Mutating a minibinder against a DUF302 domain-containing protein

The target was a DUF302 domain-containing protein from Gammaproteobacteria: MSEGAAGTDATETGHAPAKPPLPAGDRTELTAARLRLLTEARRRIAIYQPTLSDDIYGSPAELAELRRLATAGRGAEIRLILHAPADALREGHRLVALAQRLPSMVLVRVPLEELDLAYASSYLLTDQGGYLFQPDARRADGRASLADRAAQAPLMQHFNDVWERSARATAWQPLDL

The starting design was a minibinder of 71 residues: QRSFSSGAASAIMRKFVLKKFRAQVKKALERGDRESAEDALRIARSNGMFLSDEERRELEAEALEVLRRLQ

In silico complex, binder last:
Amino acid sequence: MSEGAAGTDATETGHAPAKPPLPAGDRTELTAARLRLLTEARRRIAIYQPTLSDDIYGSPAELAELRRLATAGRGAEIRLILHAPADALREGHRLVALAQRLPSMVLVRVPLEELDLAYASSYLLTDQGGYLFQPDARRADGRASLADRAAQAPLMQHFNDVWERSARATAWQPLDL
Amino acid sequence: QRSFSSGAASAIMRKFVLKKFRAQVKKALERGDRESAEDALRIARSNGMFLSDEERRELEAEALEVLRRLQ
Repeated sequence: MSEGAAGTDATETGHAPAKPPLPAGDRTELTAARLRLLTEARRRIAIYQPTLSDDIYGSPAELAELRRLATAGRGAEIRLILHAPADALREGHRLVALAQRLPSMVLVRVPLEELDLAYASSYLLTDQGGYLFQPDARRADGRASLADRAAQAPLMQHFNDVWERSARATAWQPLDL
Repeated sequence: QRSFSSGAASAIMRKFVLKKFRAQVKKALERGDRESAEDALRIARSNGMFLSDEERRELEAEALEVLRRLQ
């Protein structure tokens, strides 16, 4: 439930100004921006990542923040869309263990539609209005903000649309219950 | 109140996407590099949420023409 009356006392635009971009033009800057965004997130994040290489979302600092988010209590939720979850499992990506331990809070889906599987960008979206967006997920070059809900909104809409067309990634289900 | 704030946000992200597309096309043409032209095509195809349908198709066509020239 949001504070619906905020628009009456806001600036002439009706909402808080966007925060300036974070540096995100190389691998070092992307790594720092990703960690900043994870740290600022409170309960809910959405991650679109076609390929989950071991150098993203797998560092101890990143995993600590993801664990904090997944255990934040009521409303905690990490949603991931991956194109190749079986590859991440086979390669031993450390996020797999977190998802297996907290399957009701770390939700993983894989697109079923060929057009969705051709999506080549990646992004991280936070409940604070933040985003990290790479137009080509294979290149260390992106745009990020800790809070810019207007820029975040089209990405969130794309995420939700693909999420609703995607199936749960059974490859990450625990093997021994 | 300004009902098209999404248009301003789209303009910023649209400019960013176009910049990255143009950079890959430039690289492809300067180097004769098919991989850069393929990257441009992927950028155009993936970022239609920031582009009109017509604009996306035009960028796709441009990237495909570069690929054809570099065969």

The site combined a largely nonpolar patch, formed by Tyr131 and Phe133 on strands and Pro154 and Leu155 on a helix, with a loop at Tyr119 to Ser121 and a charge-rich stretch from Pro135 to Arg143. The binder faced it mainly with its second and third helices. From here on, residues numbered above 100 are the target's, and the rest are the binder's. All structures and binding effects were computed, and would need experiments to confirm them. Each mutant was compared with the parent sequence, meaning the best design up to that point.

We began with Q24Y and S46A. Gln24 had rested against Arg139, while Ser46 touched Tyr119 and Ala120 and hydrogen-bonded to the Ala120 backbone. Predicted affinity decreased sharply. Tyr24 made a hydrogen bond to Asp136, but Ala46 kept only Tyr119. Losing the serine hydroxyl may have been costly, though the two mutations were not separated.

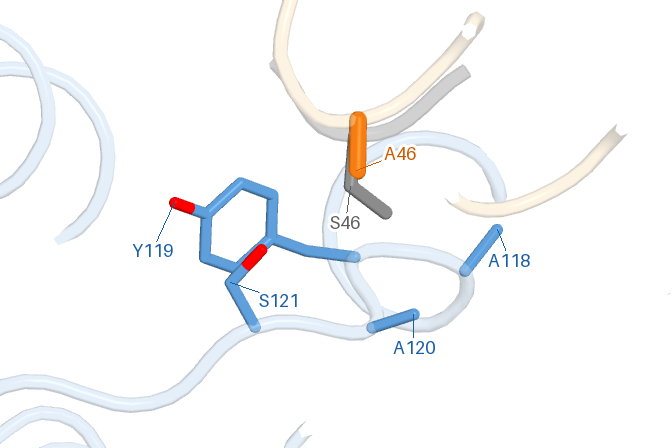
S46A is shown near Tyr119 and Ala120, with the old side chain gray, the new one orange and target residues blue. Each close-up shows one of several predicted models, with close polar atoms joined by dashes; the text counts only contacts that most of the models share.

Next came R42A and I43V, where Arg42 had lain against Ala120, near Arg138, and Ile43 against Pro135. This mutant was expected to fall short of the parent sequence. Val43 still reached Pro135, but Ala42 only grazed Ala120, suggesting that the long side chain at 42 was missed.

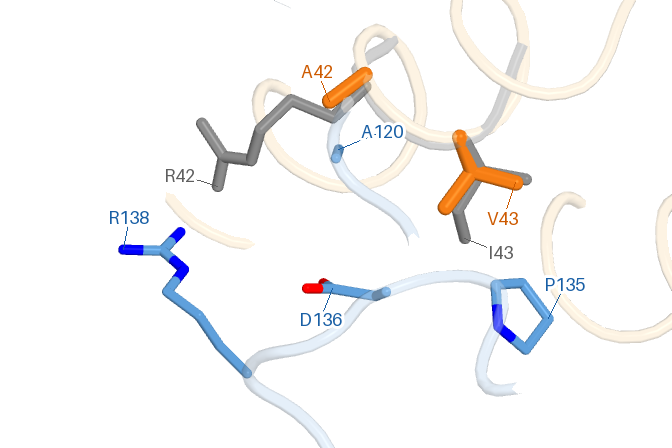
R42A and I43V are shown with Ala120, Pro135, Asp136 and Arg138.

F16Y added a hydroxyl to a second-helix ring that sat against Phe133, Pro135, Gly142 and Arg143. The prediction was a setback. Tyr16 kept all those neighbors and gained a hydrogen bond to the Gly142 backbone, so the contacts did not explain the loss. Perhaps the bond failed to repay the cost of stripping water from the hydroxyl.

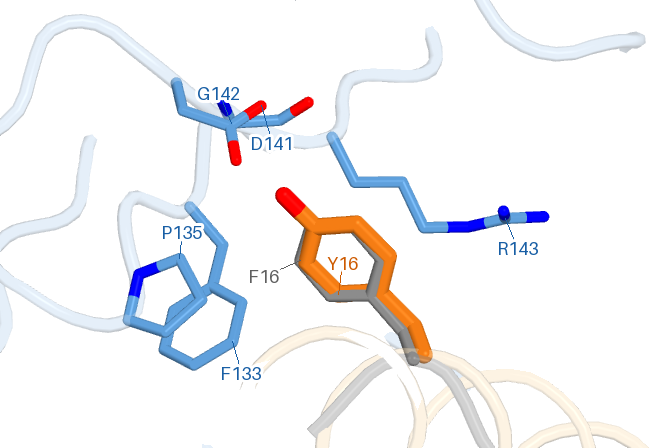
F16Y is shown among Phe133, Pro135, Gly142 and Arg143.

D39E, S46T and F50Y all fell on the third helix. Asp39 had formed salt bridges with Arg138 and Arg139 close to Asp136, Ser46 bonded to Ala120, and Phe50 nestled against Phe133, Pro154 and Leu155. The modelled grip loosened greatly. No reliable binding arrangement emerged, so although each change looked conservative, none could be singled out.

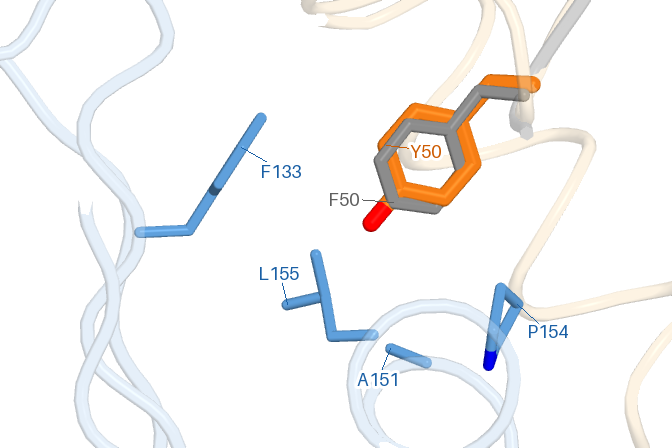
F50Y is shown near Phe133, Pro154 and Leu155, with the mutant overlaid on the earlier pose.

Another mutant combined Q1L, F16W and M49A. Gln1 had no lasting contact, Phe16 lay by Pro135 and Gly142, and Met49 touched Tyr119, Pro154 and His158. Of the two designs, the parent sequence was by far the better predicted binder. The mutant could not be placed with confidence; crowding at 16 and lost packing at 49 were both plausible causes.

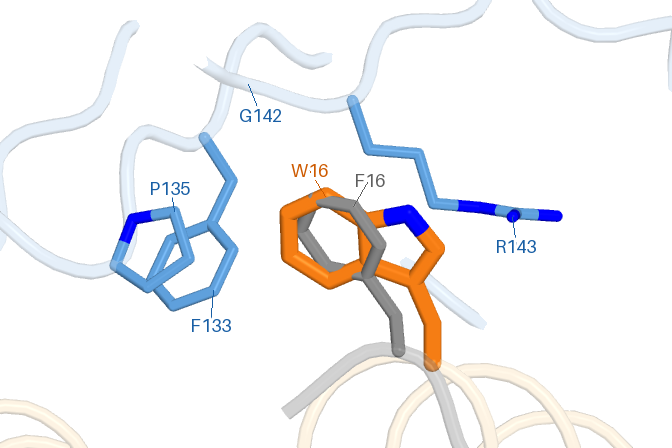
F16W is shown with Phe133, Pro135, Gly142 and Arg143.

K20Q, Q24M and N47Q followed. Lys20 had a salt bridge to Asp141, Gln24 touched Arg139, and Asn47 bonded to Ser121 while touching Phe133. With these mutations, the computed complex weakened. Gln20 reached Pro135 and hydrogen-bonded to Asp141, and Met24 added Asp136, but Gln47 lost Phe133 and Asp39 lost its bridge to Arg139. The losses may have outweighed the gains.

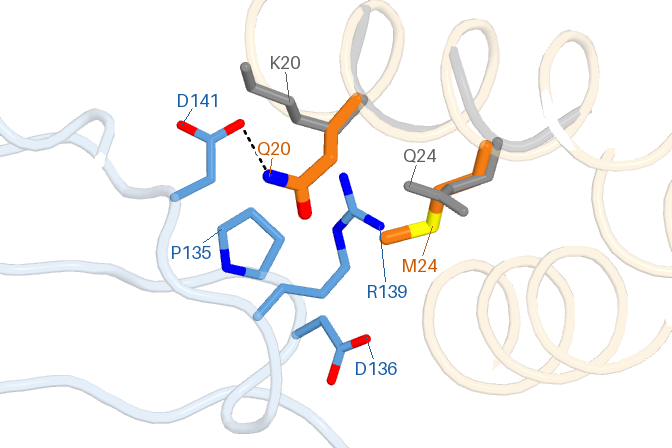
K20Q and Q24M are shown with Pro135, Asp136, Arg139 and Asp141.

Then came S3A and D39R. Ser3 made no steady contact, and Asp39 paired with Arg138 and Arg139 beside the like-charged Asp136. Predicted affinity increased, and this mutant became the parent sequence. Ala3 stayed out of the interface, while Arg39 lay against Asp136 and Arg139, and Arg42 gained a salt bridge to Asp136. Removing a negative charge near Asp136 probably helped, despite the neighboring target arginines.

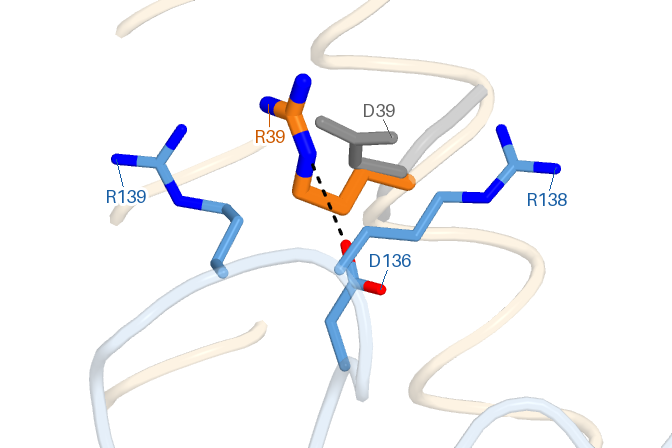
D39R is shown with Asp136, Arg138 and Arg139.

R42Q neutralized the arginine that now touched Ala120 and paired with Asp136. The mutant was expected to bind less well than the parent sequence. Gln42 kept Ala120 but lost the salt bridge, and Arg39 and Ile43 lost packing on the target's charged loop. Together with the earlier alanine, this suggested that Arg42 helped seat the third helix.

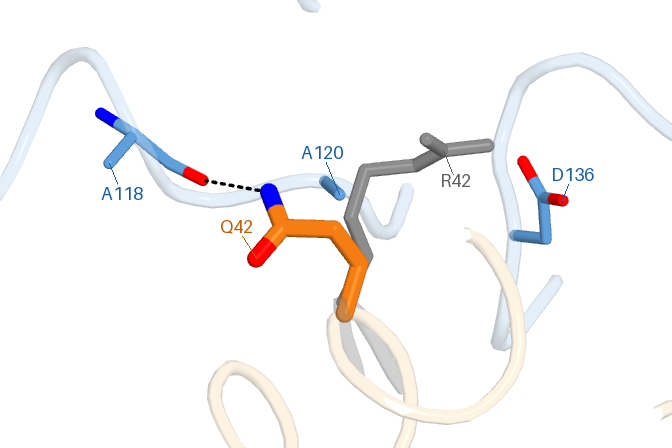
R42Q is shown with Ala118, Ala120 and Asp136.

I12D, R31S and I43V arrived together. Ile12 had only brushed Arg143, Arg31 had no steady partner, and Ile43 rested on Pro135. In sum, the prediction was an improvement, and all three were carried forward. Asp12 formed a salt bridge with Arg143, Val43 met Asp136, and Ser31 remained uninvolved. Gln24 also bonded to Asp136 and Arg39 to the Ala120 backbone, while Phe16 and Val17 left Phe133. The new charge pair was an appealing explanation, but was never tested alone.

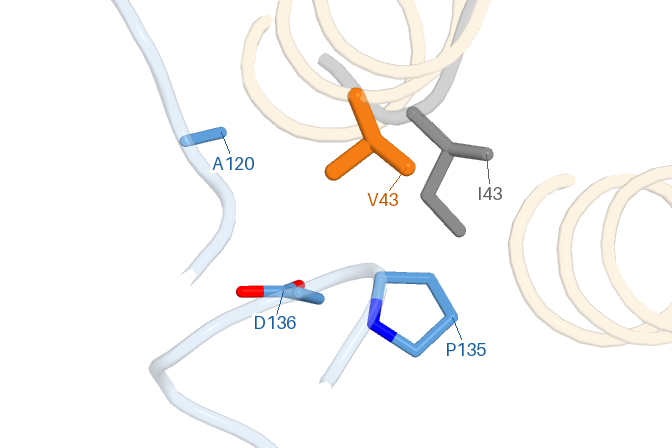
I43V is shown with Ala120, Pro135 and Asp136.

R39D restored the starting residue where Arg39 now bonded to Ala120, paired with Asp136 and lay against Arg138. The predicted grip loosened. Asp39 regained its bridges to Arg138 and Arg139, but again sat near Asp136, which lost its contacts with Gln24 and Val43. This single change supported arginine at 39, and suggested that complementing Asp136 mattered more here than pairing with the target's arginines.

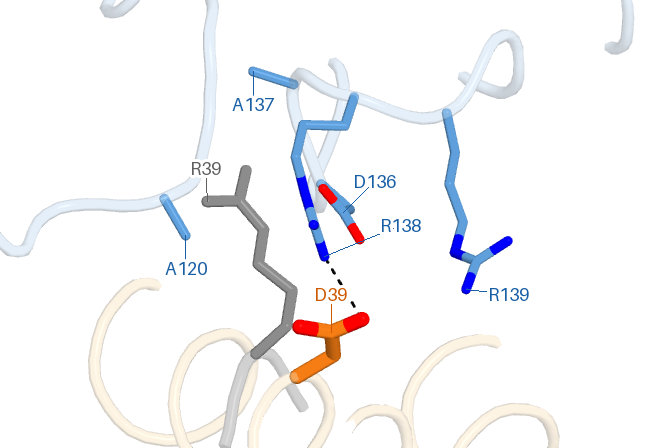
R39D is shown with Ala120, Asp136, Arg138 and Arg139.

K20I put a branched hydrocarbon in place of the lysine that paired with Asp141. Of the two designs, the mutant was the better predicted binder, and it became the parent sequence. Ile20 settled against Pro135, Arg139 and Asp141, and Val17 returned to Phe133, though Met49 lost some packing. Covering the proline and the nonpolar parts of charged side chains was apparently worth more than the lysine's salt bridge.

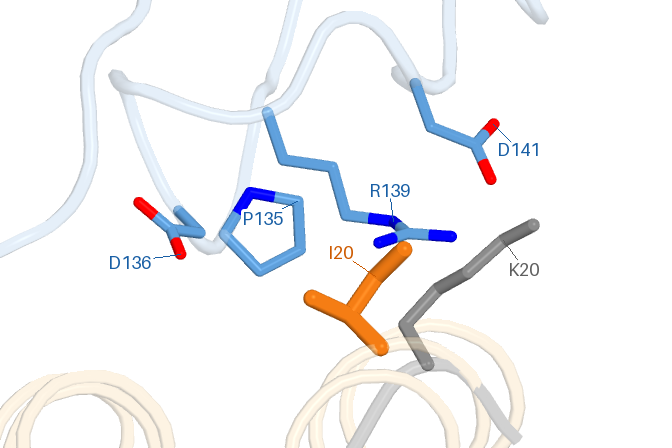
K20I is shown with Pro135, Asp136, Arg139 and Asp141.

A9W, S10W and V43K came next. In the binder's loop, Ala9 touched Ala150 and Ser10 had no regular partner, while Val43 lay on Pro135 and Asp136. Owing to these mutations, the modelled complex weakened severely. It had no dependable geometry. The bulky rings may not have fitted, or lysine may have suited the spot beside Pro135 poorly.

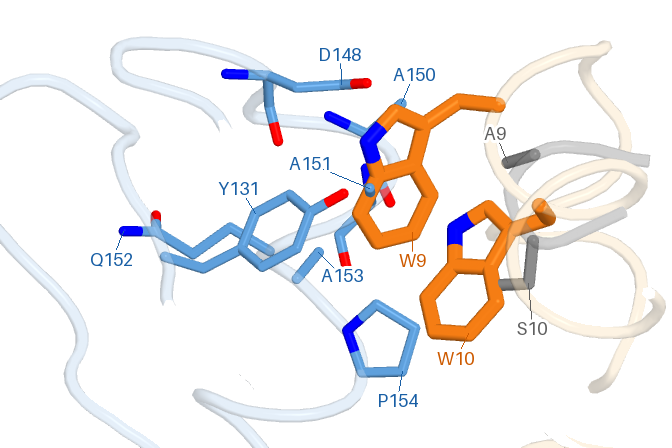
A9W and S10W are shown near Tyr131, Ala150 and Ala151, with the mutant overlaid on the earlier pose.

R39K and S46V altered both the residues that hydrogen-bonded to the Ala120 backbone. Computed affinity dropped steeply. Lys39 kept the salt bridge to Asp136, but neither new residue bonded to Ala120. Val46 shifted to Ala118, and Val43 lost Pro135 and Asp136. Keeping the charge was not enough in this pair, probably because the backbone bonds helped position the helix.

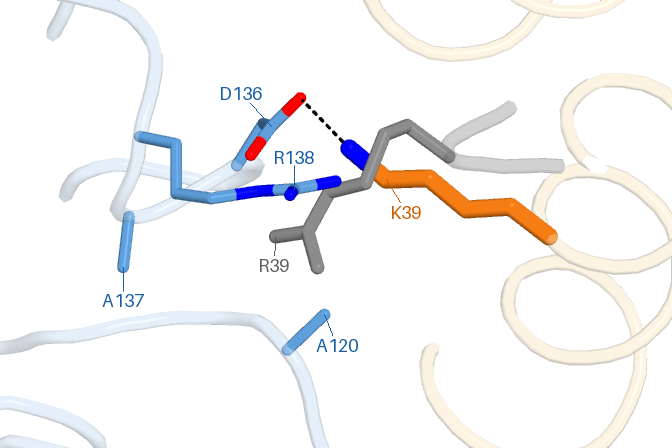
R39K is shown with Ala120, Asp136 and Arg138.

A9P changed the loop alanine that touched Ala150. The mutant was expected to roughly equal the parent sequence, which was retained. Pro9 made no lasting contact, so the touch on Ala150 seemed dispensable.

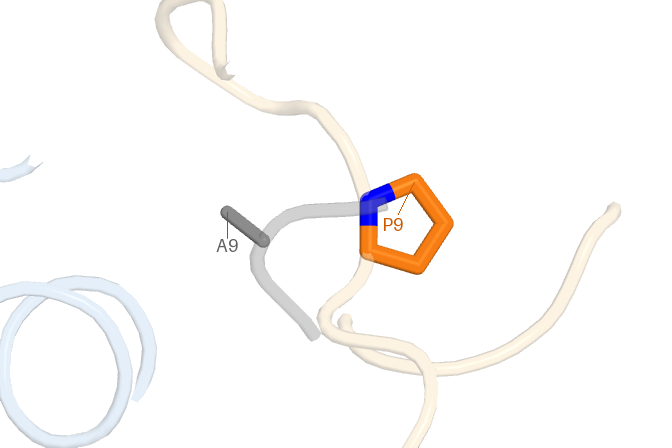
A9P is shown with the old binder overlaid on the new pose and no target residue near enough to draw.

F16T, S46E and F50N were then combined. Phe16 had contacted Pro135 and Asp141 through Arg143, Ser46 had held Tyr119 and Ala120, and Phe50 had covered Phe133, Pro154 and Leu155. The prediction was a major setback, with no trustworthy placement on the target. Replacing both rings with small polar groups probably removed much nonpolar packing, and the glutamate may have added to the damage.

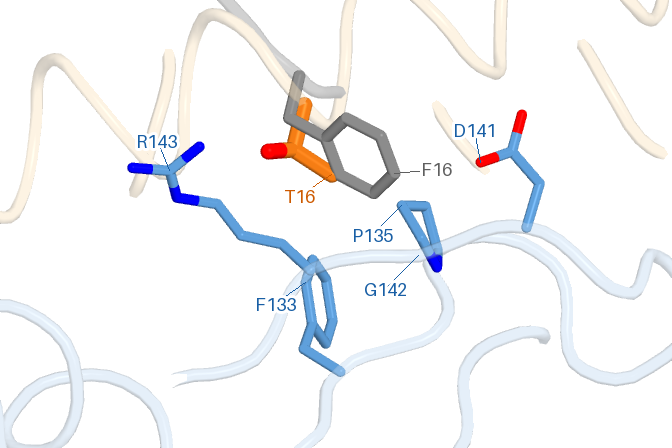
F16T is shown with Phe133, Pro135, Gly142 and Arg143.

F16I, E35D and F50W changed those same rings, along with Glu35, which paired with Arg138. The modelled grip neither tightened nor loosened appreciably, and the parent sequence stayed. Ile16 kept Pro135 and Gly142, Trp50 kept the phenylalanine's partners, and the shorter Asp35 scarcely reached Arg138. Positions 16 and 50 seemed to tolerate some other hydrophobic shapes, although gains and losses could have cancelled.

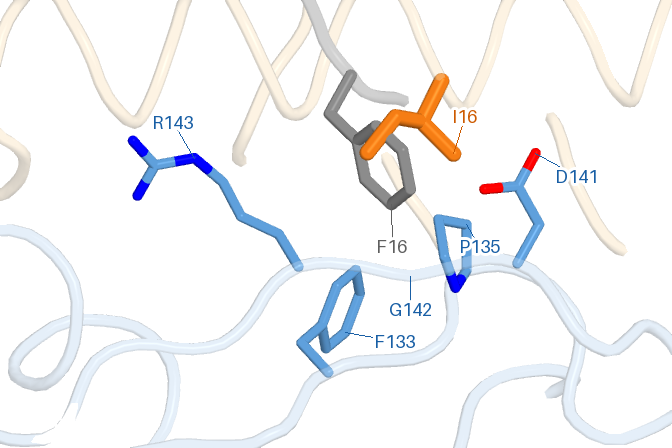
F16I is shown with Pro135, Asp141, Gly142 and Arg143.

F16Q, Q24K and S46V replaced the ring beside Pro135, the glutamine bonded to Asp136 and the serine bonded to Ala120. Of the two designs, the parent sequence was predicted to bind far better. The mutant found no convincing position. Polarity at 16 and loss of the hydroxyl at 46 both echoed earlier setbacks, but their shares were unknown.

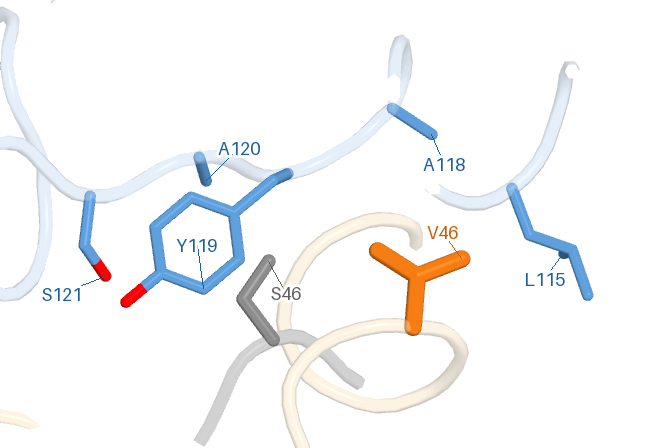
S46V is shown near Ala118, Tyr119 and Ala120, with the mutant overlaid on the earlier pose.

The best design overall carried S3A, I12D, K20I, R31S, D39R and I43V. It had a confidently modelled interface and was predicted to bind far better than the starting design. Its sequence was: QRAFSSGAASADMRKFVLKIFRAQVKKALESGDRESAERALRVARSNGMFLSDEERRELEAEALEVLRRLQ

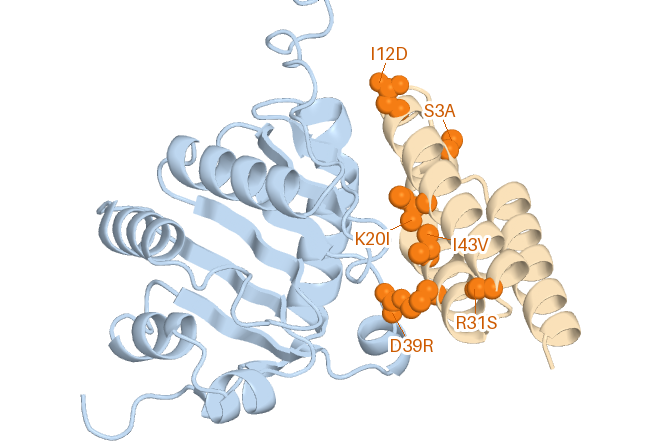
The whole final complex is shown with the target pale blue, the binder pale orange and side chains that differ from the start as orange spheres.

For this target, the predictions favored hydrophobic side chains over the nonpolar surfaces: Phe16 and Ile20 around Pro135, and Phe50 against Phe133, Pro154 and Leu155, with Met13, Val17 and Met49 packing alongside. Around Asp136 and Ala120, they favored arginine at both 39 and 42, each supported by a single mutation. They also favored keeping the small, hydrogen-bonding Ser46 and placing Asp12 opposite Arg143, though both rested on combined mutations. They argued against aspartate at 39, glutamine at 42 and tyrosine at 16, and less directly against other polar residues at 16 or 50 and tryptophans at 9 and 10. An added hydrogen bond or salt bridge did not guarantee better predicted binding; its value appeared to depend on the neighboring charges and on the packing it displaced.